The target was a LytTR family transcriptional regulator from Cytophagales.

Target sequence: MSTPVLLLNSVFVVTTNQRYQKIAKHDILYVQAEGSWVDIVTMEKTYRLSTNLGQLESQLDDEIFCRVSRKHIINLNHISAIQGGLLFVWDTEILIGKQYREALISRLPILRTKADRGK

Starting nanobody, numbered sequentially along its chain: EVQLVESGGGLVQPGGSLTLSCAASGFTFSSYPGAWYRQAPGKKRELVAGIQSDGLTAYMDSVKGRFTISRDNAKNSVYLQMNSLRAEDTAVYYCAALIEDGKFSKYWGQGTLVTVSS

Computed backbone of the complex, before any changes:
Amino acid sequence: MSTPVLLLNSVFVVTTNQRYQKIAKHDILYVQAEGSWVDIVTMEKTYRLSTNLGQLESQLDDEIFCRVSRKHIINLNHISAIQGGLLFVWDTEILIGKQYREALISRLPILRTKADRGK
Amino acid sequence: EVQLVESGGGLVQPGGSLTLSCAASGFTFSSYPGAWYRQAPGKKRELVAGIQSDGLTAYMDSVKGRFTISRDNAKNSVYLQMNSLRAEDTAVYYCAALIEDGKFSKYWGQGTLVTVSS
């Protein structure tokens, strides 16, 4: 049985009172590891789950999410800026892990300039 | 010099509307992300609405469908249209921008008070 079309862009999280909360993938700004927990961060709420980033990353399985460090998965659509080893999701500064930088950059539609050619 | 100047705050009854304005000088606002934050007494400053340089918008869930962030490039300004206002929307509203000047830094206006009260 295939997933209904409207659910292709959403996930459900189980809250502490056994409630299934629907979250649109577009509303997720980033996911971060916090000790033994993972936080799914939206504009207004943070949903805390008992899991790790690796497990959550495989469940998201979507073109808009990208792991950028051991501690962070970000939504590519919400990137405000990248400079050096730093990435901004709106007002949140996130450090890009060295091992993750090449994969991140490869997913961005970067236009090359005359200064960039031949390097 | 970078400046952000908010206006449009005031006292309004529940269900009413206000338009907040943020006029920028010292940079081209449309080239950078802009945002509206608010801070109610005893609470942390929170992101209410944002607009990216490419026009992508994002809103906190409690304001979706009621608030609209927009940009007017000719006036170098960002706006927040607030409709169906509720008492919980009472706060000081701050305009913010993430601007590259050597490095990316966040700049703030002085804030404008919105009070929603019967």
């Amino acid at each position: 049985m295939s997933t209904p079309v409207l659910l292709l862009n959403s996930v459900f999280v189980v809250t502490t009172n056994q409630r299934y909360q629907k979250i649109a993938k577009h509303d997720i700004l980033y996911v971060q590891a916090e000790g033994s927990w993972v936080d799914i961060v939206t504009m207004e709420k943070t949903y805390r789950l008992s899991t790790n980033l690796g497990q959550l990353e495989s469940q998201l399985d979507d073109e808009i999410f990208c792991r950028v460090s051991r501690k962070h998965i970000i939504n590519l659509n919400h990137i405000s800026a990248i400079q050096g080893g730093l990435l901004f999701v709106w007002d949140t500064e996130i450090l890009i892990g060295k091992q993750y930088r090449e994969a991140l950059i490869s997913r961005l539609p970067i236009l090359r300039t005359k200064a960039d050619r031949g390097k | 010099e970078v400046q952000l100047v908010e206006s449009g705050g005031g006292l309004v009854q529940p269900g009413g509307s206000l338009t907040l304005s943020c006029a920028a000088s010292g940079f081209t606002f449309s080239s950078y992300p802009g945002a509206w934050y608010r801070q109610a007494p005893g609470k942390k400053r929170e992101l209410v609405a944002g607009i990216q340089s490419d026009g992508l918008t994002a809103y906190m869930d409690s304001v979706k469908g009621r608030f609209t962030i927009s940009r007017d490039n000719a006036k170098n300004s960002v706006y927040l249209q607030m409709n169906s206002l509720r008492a919980e929307d009472t706060a000081v509203y701050y305009c913010a921008a993430l601007i590259e000047d050597g490095k990316f830094s966040k700049y703030w206006g002085q804030g404008t008070l919105v009070t929603v009260s019967s």

All structures were predicted, and the binding outcomes were computed from their interfaces rather than measured.

## Candidate 1: position 104

The mutation p.Phe104Leu, in the binder's CDR3, ranked worse than the starting design. Phe104 had rested against target Ala81, Gln83 and Phe88, with a backbone hydrogen bond to Gln83. The leucine variant could not be placed reliably, but the loop, as it then lay, may have needed the broad aromatic ring. The starting design remained the running best.

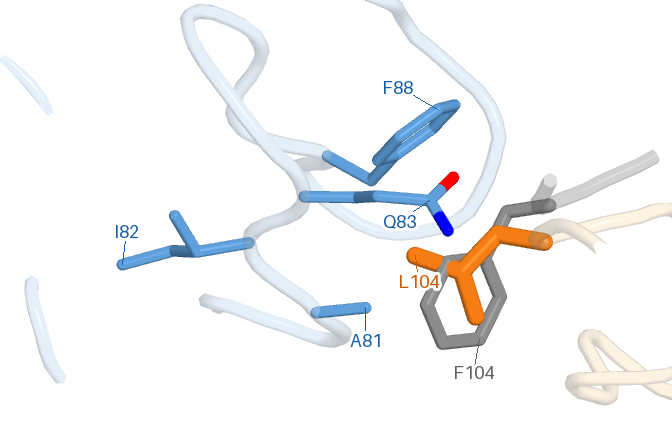
The p.Phe104Leu site, with the old side chain in gray, the new one in orange, and target Ala81, Ile82, Gln83 and Phe88 in blue. Dashes in these pictures mark polar contacts in a single prediction; the text follows the consensus of the predictions, so the two can differ.

## Candidate 2: position 51

With p.Ile51Leu in CDR2, the ranking was essentially unchanged. Both isomers only grazed target Trp90, and the loss of a hydrogen bond from binder Ser62 to target Glu44 carried no evident cost. Ile51 was retained.

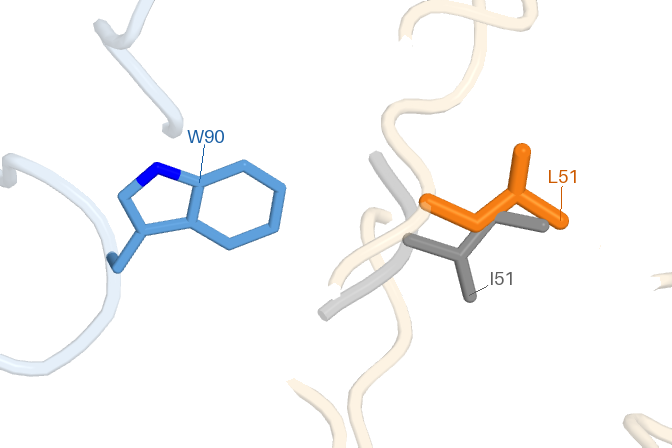
The mutation p.Ile51Leu beside target Trp90.

## Candidate 3: positions 50 and 51

The CDR2 candidate p.Gly50Phe + p.Ile51Val was predicted to bind more weakly and was dropped. Both original residues had lightly touched target Trp90, and Gly50 also Met43. No dependable pose emerged. A phenyl ring may have been too large for the glycine's space, though neither mutation was tested alone.

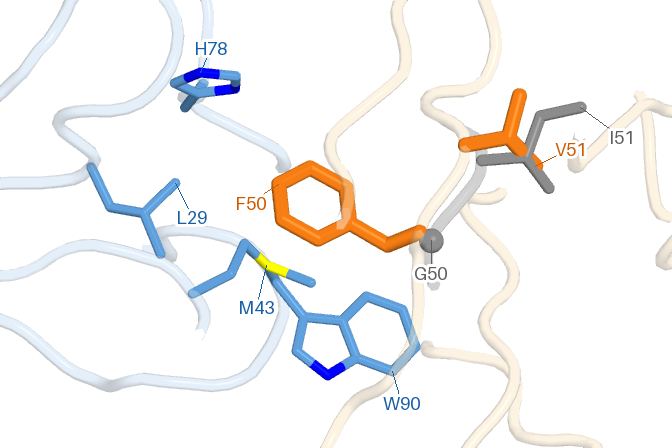
The pair p.Gly50Phe + p.Ile51Val with target Leu29, Met43, His78 and Trp90.

## Candidate 4: position 104

In CDR3, p.Phe104Thr ranked far worse and was rejected. Its binding arrangement was uncertain. Threonine is smaller and more polar than leucine, so it plausibly replaced even less of the ring's packing against target Ala81 and Phe88.

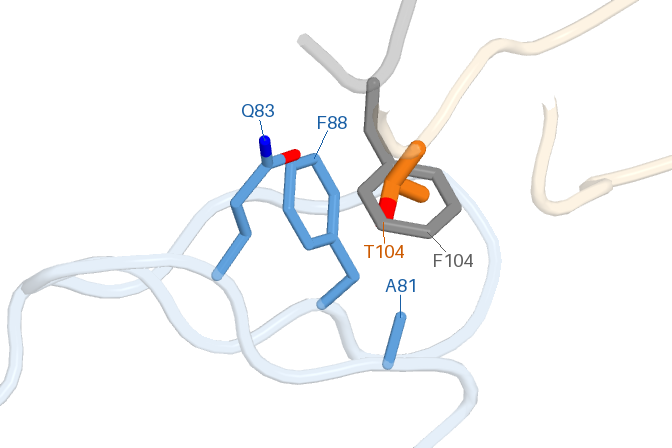
Target Ala81, Gln83 and Phe88 around p.Phe104Thr.

## Candidate 5: position 58

The CDR2 mutation p.Ala58Tyr was computed to be strongly unfavorable. Alanine's methyl group had nestled against target Met43 and Trp90. The variant had no convincing placement, perhaps because a phenol ring could not fit beside those large side chains. Alanine stayed.

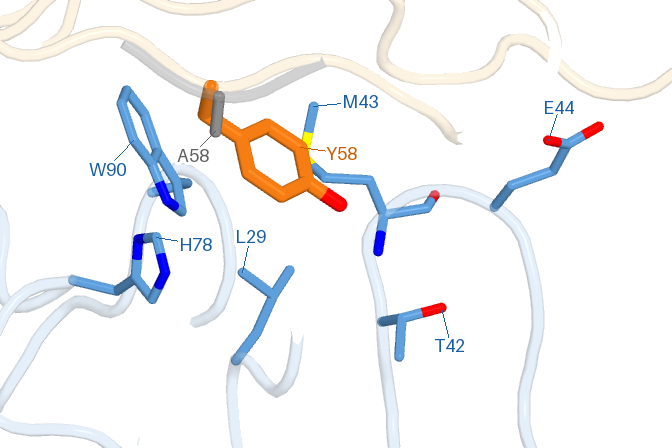
The p.Ala58Tyr variant laid onto the earlier pose, near target Met43, Glu44, His78 and Trp90.

## Candidate 6: position 34

The modelled interface improved with p.Gly34Met in CDR1, and this candidate became the running best. Methionine, like glycine, hardly reached target Trp90, and the contact changes lay elsewhere. Binder Leu98 moved from target Phe88 to Trp90, while binder Glu100 gained packing against Ala81 and Phe88. Binder Gln52 lost its hydrogen bond to target Ser80, and Phe104 left target Ala81. The effect therefore seemed indirect: methionine may have filled space within the nanobody and altered how CDR3 sat.

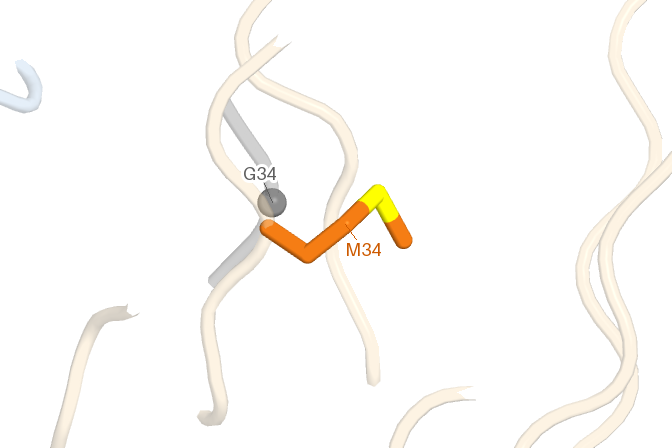
The p.Gly34Met site, with no target residue close enough to be drawn.

## Candidate 7: positions 52 and 59

Combining p.Gln52Val + p.Tyr59Val in CDR2 gave a far worse ranking, so neither was kept. Gln52 had hydrogen-bonded to the backbone of target His78 and lain against Ser80 and Trp90, whereas Tyr59 had only brushed target Met43. Valine's side chain cannot form that bond, a possible explanation, but the uncertain pose and paired mutations left the cause open.

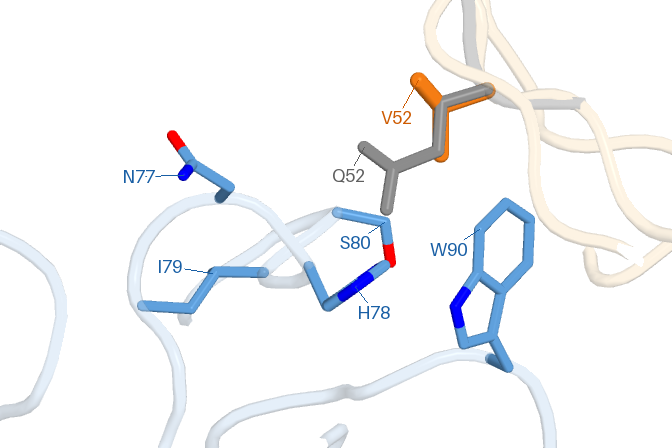
The mutation p.Gln52Val laid onto the earlier pose, with target Asn77, His78, Ile79, Ser80 and Trp90.

## Candidate 8: positions 101 and 104

The CDR3 candidate p.Asp101Glu + p.Phe104Leu was predicted to bind more tightly, and both mutations joined Met34 in the running best. Either acid at position 101 made only marginal contact with target Gln83. Binder Phe104 had by now shifted to lie against target Phe88, Asp91 and Glu93. Leucine kept those partners, added Thr92 and formed a backbone hydrogen bond to Glu93.

The same leucine had ranked worse in the starting design. It may have suited the repositioned loop better, although its contribution could not be separated from that of Glu101.

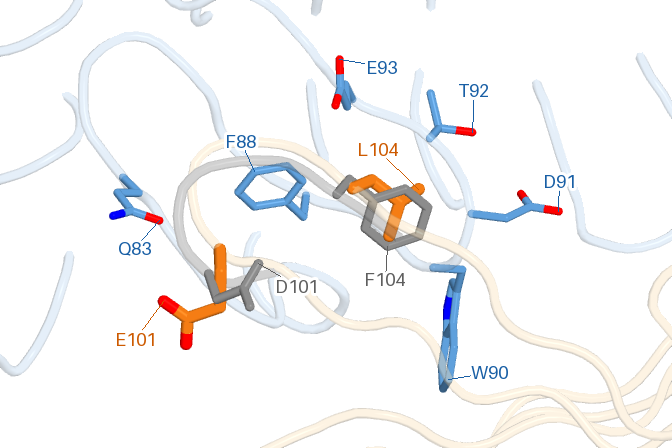
The pair p.Asp101Glu + p.Phe104Leu with target Gln83, Phe88, Asp91, Thr92 and Glu93.

## Candidate 9: position 58

On the updated running best, p.Ala58Tyr made the modelled interface deteriorate sharply and was discarded. Ala58 had still been tucked against target Met43 and Trp90, and tyrosine again gave no trustworthy pose. The changes in CDR1 and CDR3 had apparently made no extra room here.

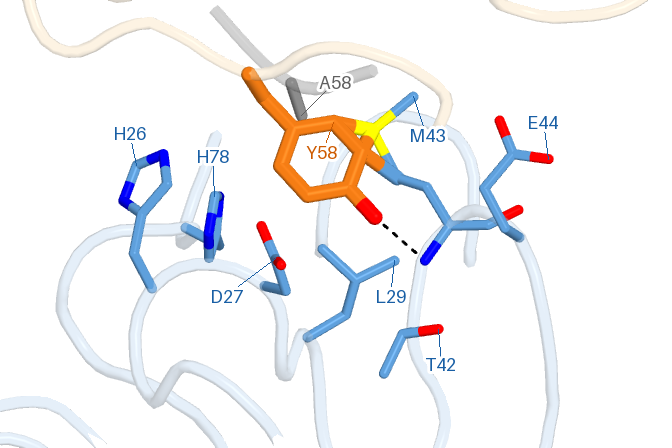
The mutation p.Ala58Tyr near target His26, Asp27, Met43, Glu44 and His78.

## Candidate 10: positions 56 and 58

Much weaker binding was predicted for p.Leu56Arg + p.Ala58Arg in CDR2. Leu56 had packed against target Asn77 and Trp90, and Ala58 against Met43 and Trp90. The prediction did not settle on a complex. Two long, charged side chains were probably a poor match for this largely nonpolar patch, and the running best stood.

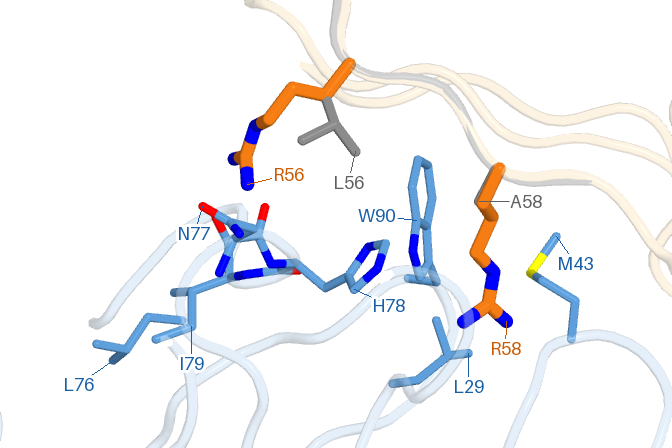
The pair p.Leu56Arg + p.Ala58Arg laid onto the earlier pose, near target Met43, Asn77, His78 and Trp90.

## Candidate 11: positions 56 and 104

The pair p.Leu56Gly + p.Leu104Phe, spanning CDR2 and CDR3, ranked far worse and was set aside. Glycine gave up leucine's packing against target Asn77 and scarcely met Trp90. Phe104 kept target Phe88, Asp91 and the backbone bond to Glu93, but no longer packed against Thr92 or Glu93. The binder's framework Tyr37 also lost its packing against target Asp91. Thinner contact at either mutated site could have contributed.

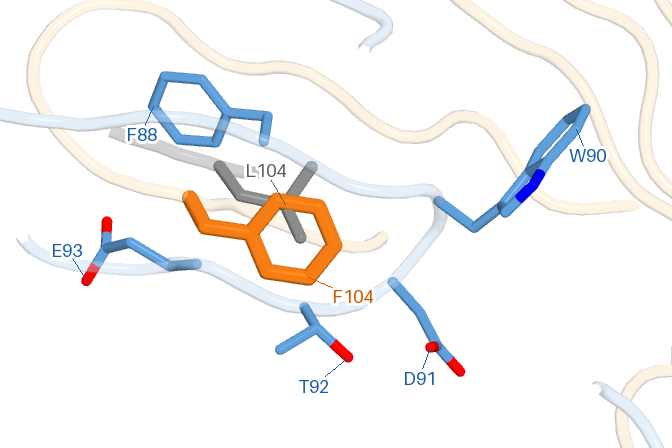
The mutation p.Leu104Phe with target Phe88, Trp90, Asp91, Thr92 and Glu93.

## Candidate 12: positions 51 and 101

Together, p.Ile51Leu + p.Glu101Asp, in CDR2 and CDR3, were computed to be highly unfavorable and were not adopted. Position 51 still only skimmed target Trp90, while Asp101 had no consistent target partner. Binder Pro33, Leu56 and Ala58 all lost their packing against Trp90. In exchange, binder Leu47 met that ring, Gln52 bonded to target Ser80, and Leu98 reached target Phe88.

Since p.Ile51Leu had earlier been neutral, the shorter acid was a suspect, but the background had changed. The faint contacts of the mutated residues did not explain so large a drop.

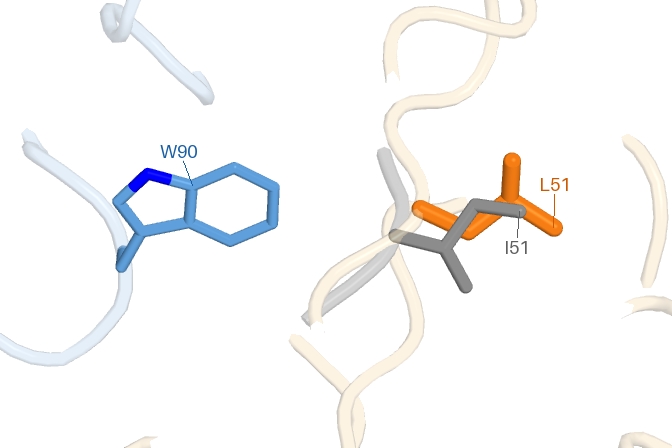
Target Trp90 next to p.Ile51Leu.

## Candidate 13: position 33

With p.Pro33Asn in CDR1, the modelled interface deteriorated greatly, so proline stayed. Its ring had sat against target Ser80 and Trp90, and the variant could not be positioned with confidence. Flexible, polar asparagine may have sacrificed both nonpolar packing and proline's restraint on the loop.

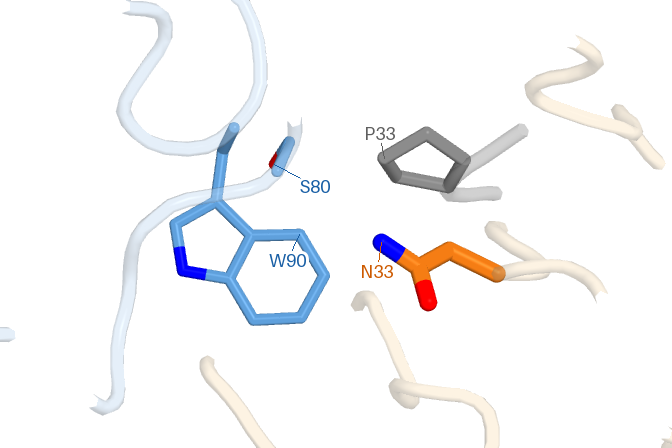
The mutation p.Pro33Asn beside target Ser80 and Trp90.

## Candidate 14: positions 50 and 52

The CDR2 combination p.Gly50Val + p.Gln52Arg was predicted to bind far more weakly and was rejected. No reliable pose was found. Valine may have crowded target Met43 and Trp90, or arginine may have failed to reproduce glutamine's bond to the target His78 backbone.

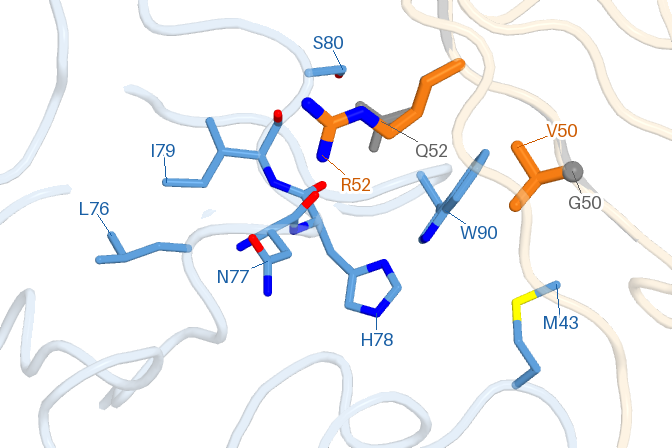
The pair p.Gly50Val + p.Gln52Arg laid onto the earlier pose, near target Met43, His78, Ser80 and Trp90.

## Candidate 15: position 102

The CDR3 mutation p.Gly102Met ranked worse. Glycine's backbone had hydrogen-bonded to target Gln83, whereas methionine made no lasting target contact. Binder Glu100 also lost its hydrogen bond to target Ser80. Glycine, which was retained, probably allowed a loop shape that supported both bonds.

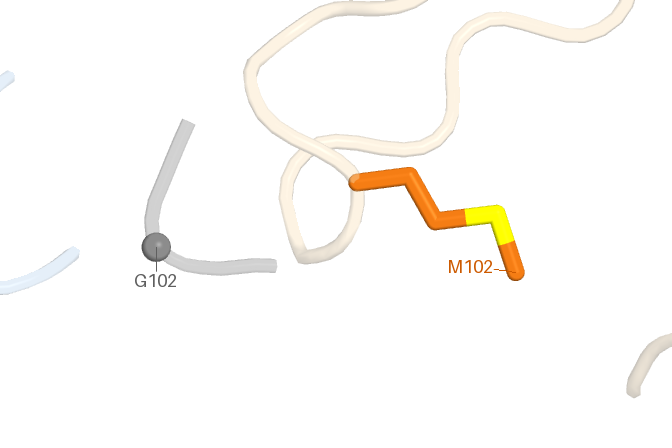
The p.Gly102Met site, with the old binder laid onto the new pose and no target residue near enough to be drawn.

## Candidate 16: position 100

In CDR3, p.Glu100Asn was computed to be favorable and entered the running best. Asparagine preserved the hydrogen bond to target Ser80 and the packing against Phe88, while giving up Ala81. Binder Leu98 gained packing against target Asp91 as binder Tyr37 lost it. A shorter, neutral amide may have supplied the bond without the cost of partly burying a charge.

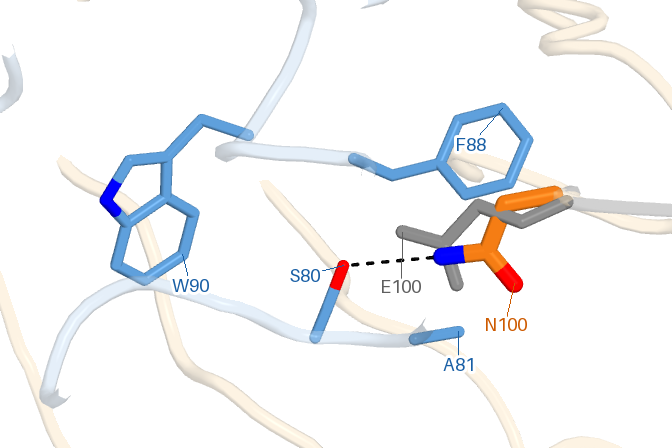
The mutation p.Glu100Asn with target Ser80, Ala81, Phe88 and Trp90.

## The overall best

The best design carried p.Gly34Met + p.Glu100Asn + p.Asp101Glu + p.Phe104Leu. It ranked far better than the start, and its interface was predicted with moderate confidence.

Final sequence: EVQLVESGGGLVQPGGSLTLSCAASGFTFSSYPMAWYRQAPGKKRELVAGIQSDGLTAYMDSVKGRFTISRDNAKNSVYLQMNSLRAEDTAVYYCAALINEGKLSKYWGQGTLVTVSS

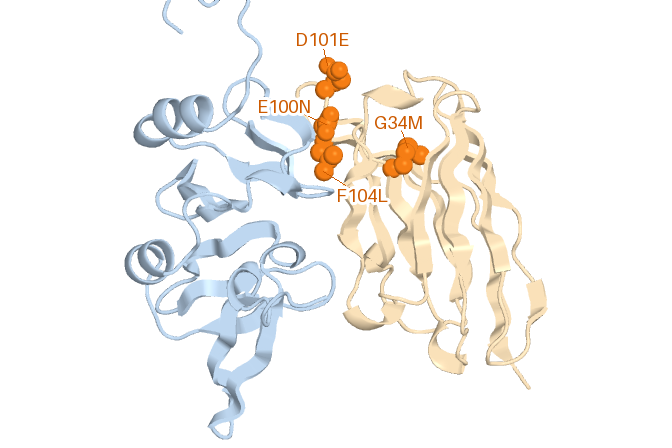
The final complex, with the target in pale blue, the binder in pale orange and the side chains that differ from the start as orange spheres.

## What the predictions favored

The predictions favored close, compact packing around target Trp90, supplied by binder Pro33, Gln52, Ala58 and Leu98. Gln52 also bonded to the target His78 backbone, while binder Leu56 covered target His26 and Asn77. Methionine at binder position 34 appeared to help indirectly.

In CDR3, they favored a neutral hydrogen-bonding residue at 100 for target Ser80 and glycine at 102 for the backbone bond to target Gln83. Leucine at 104, against target Phe88 and Asp91 through Glu93, was preferred only in the company of binder Met34 and Glu101.

The framework contributed a Tyr37 hydrogen bond to target Asp91, Leu47 packing against target Met43, contacts from residues 60 to 62 with target Glu44, and a Lys64 salt bridge to target Asp27. These positions were never varied, so their preferences remained unknown.

The binder substitutions to avoid, by these predictions, were bulky tyrosine at 58, asparagine at 33, methionine at 102 and small, polar threonine at 104. Larger residues at 50, valine or arginine at 52, arginine or glycine at 56, and arginine at 58 also looked unpromising, though that evidence came only from paired mutations.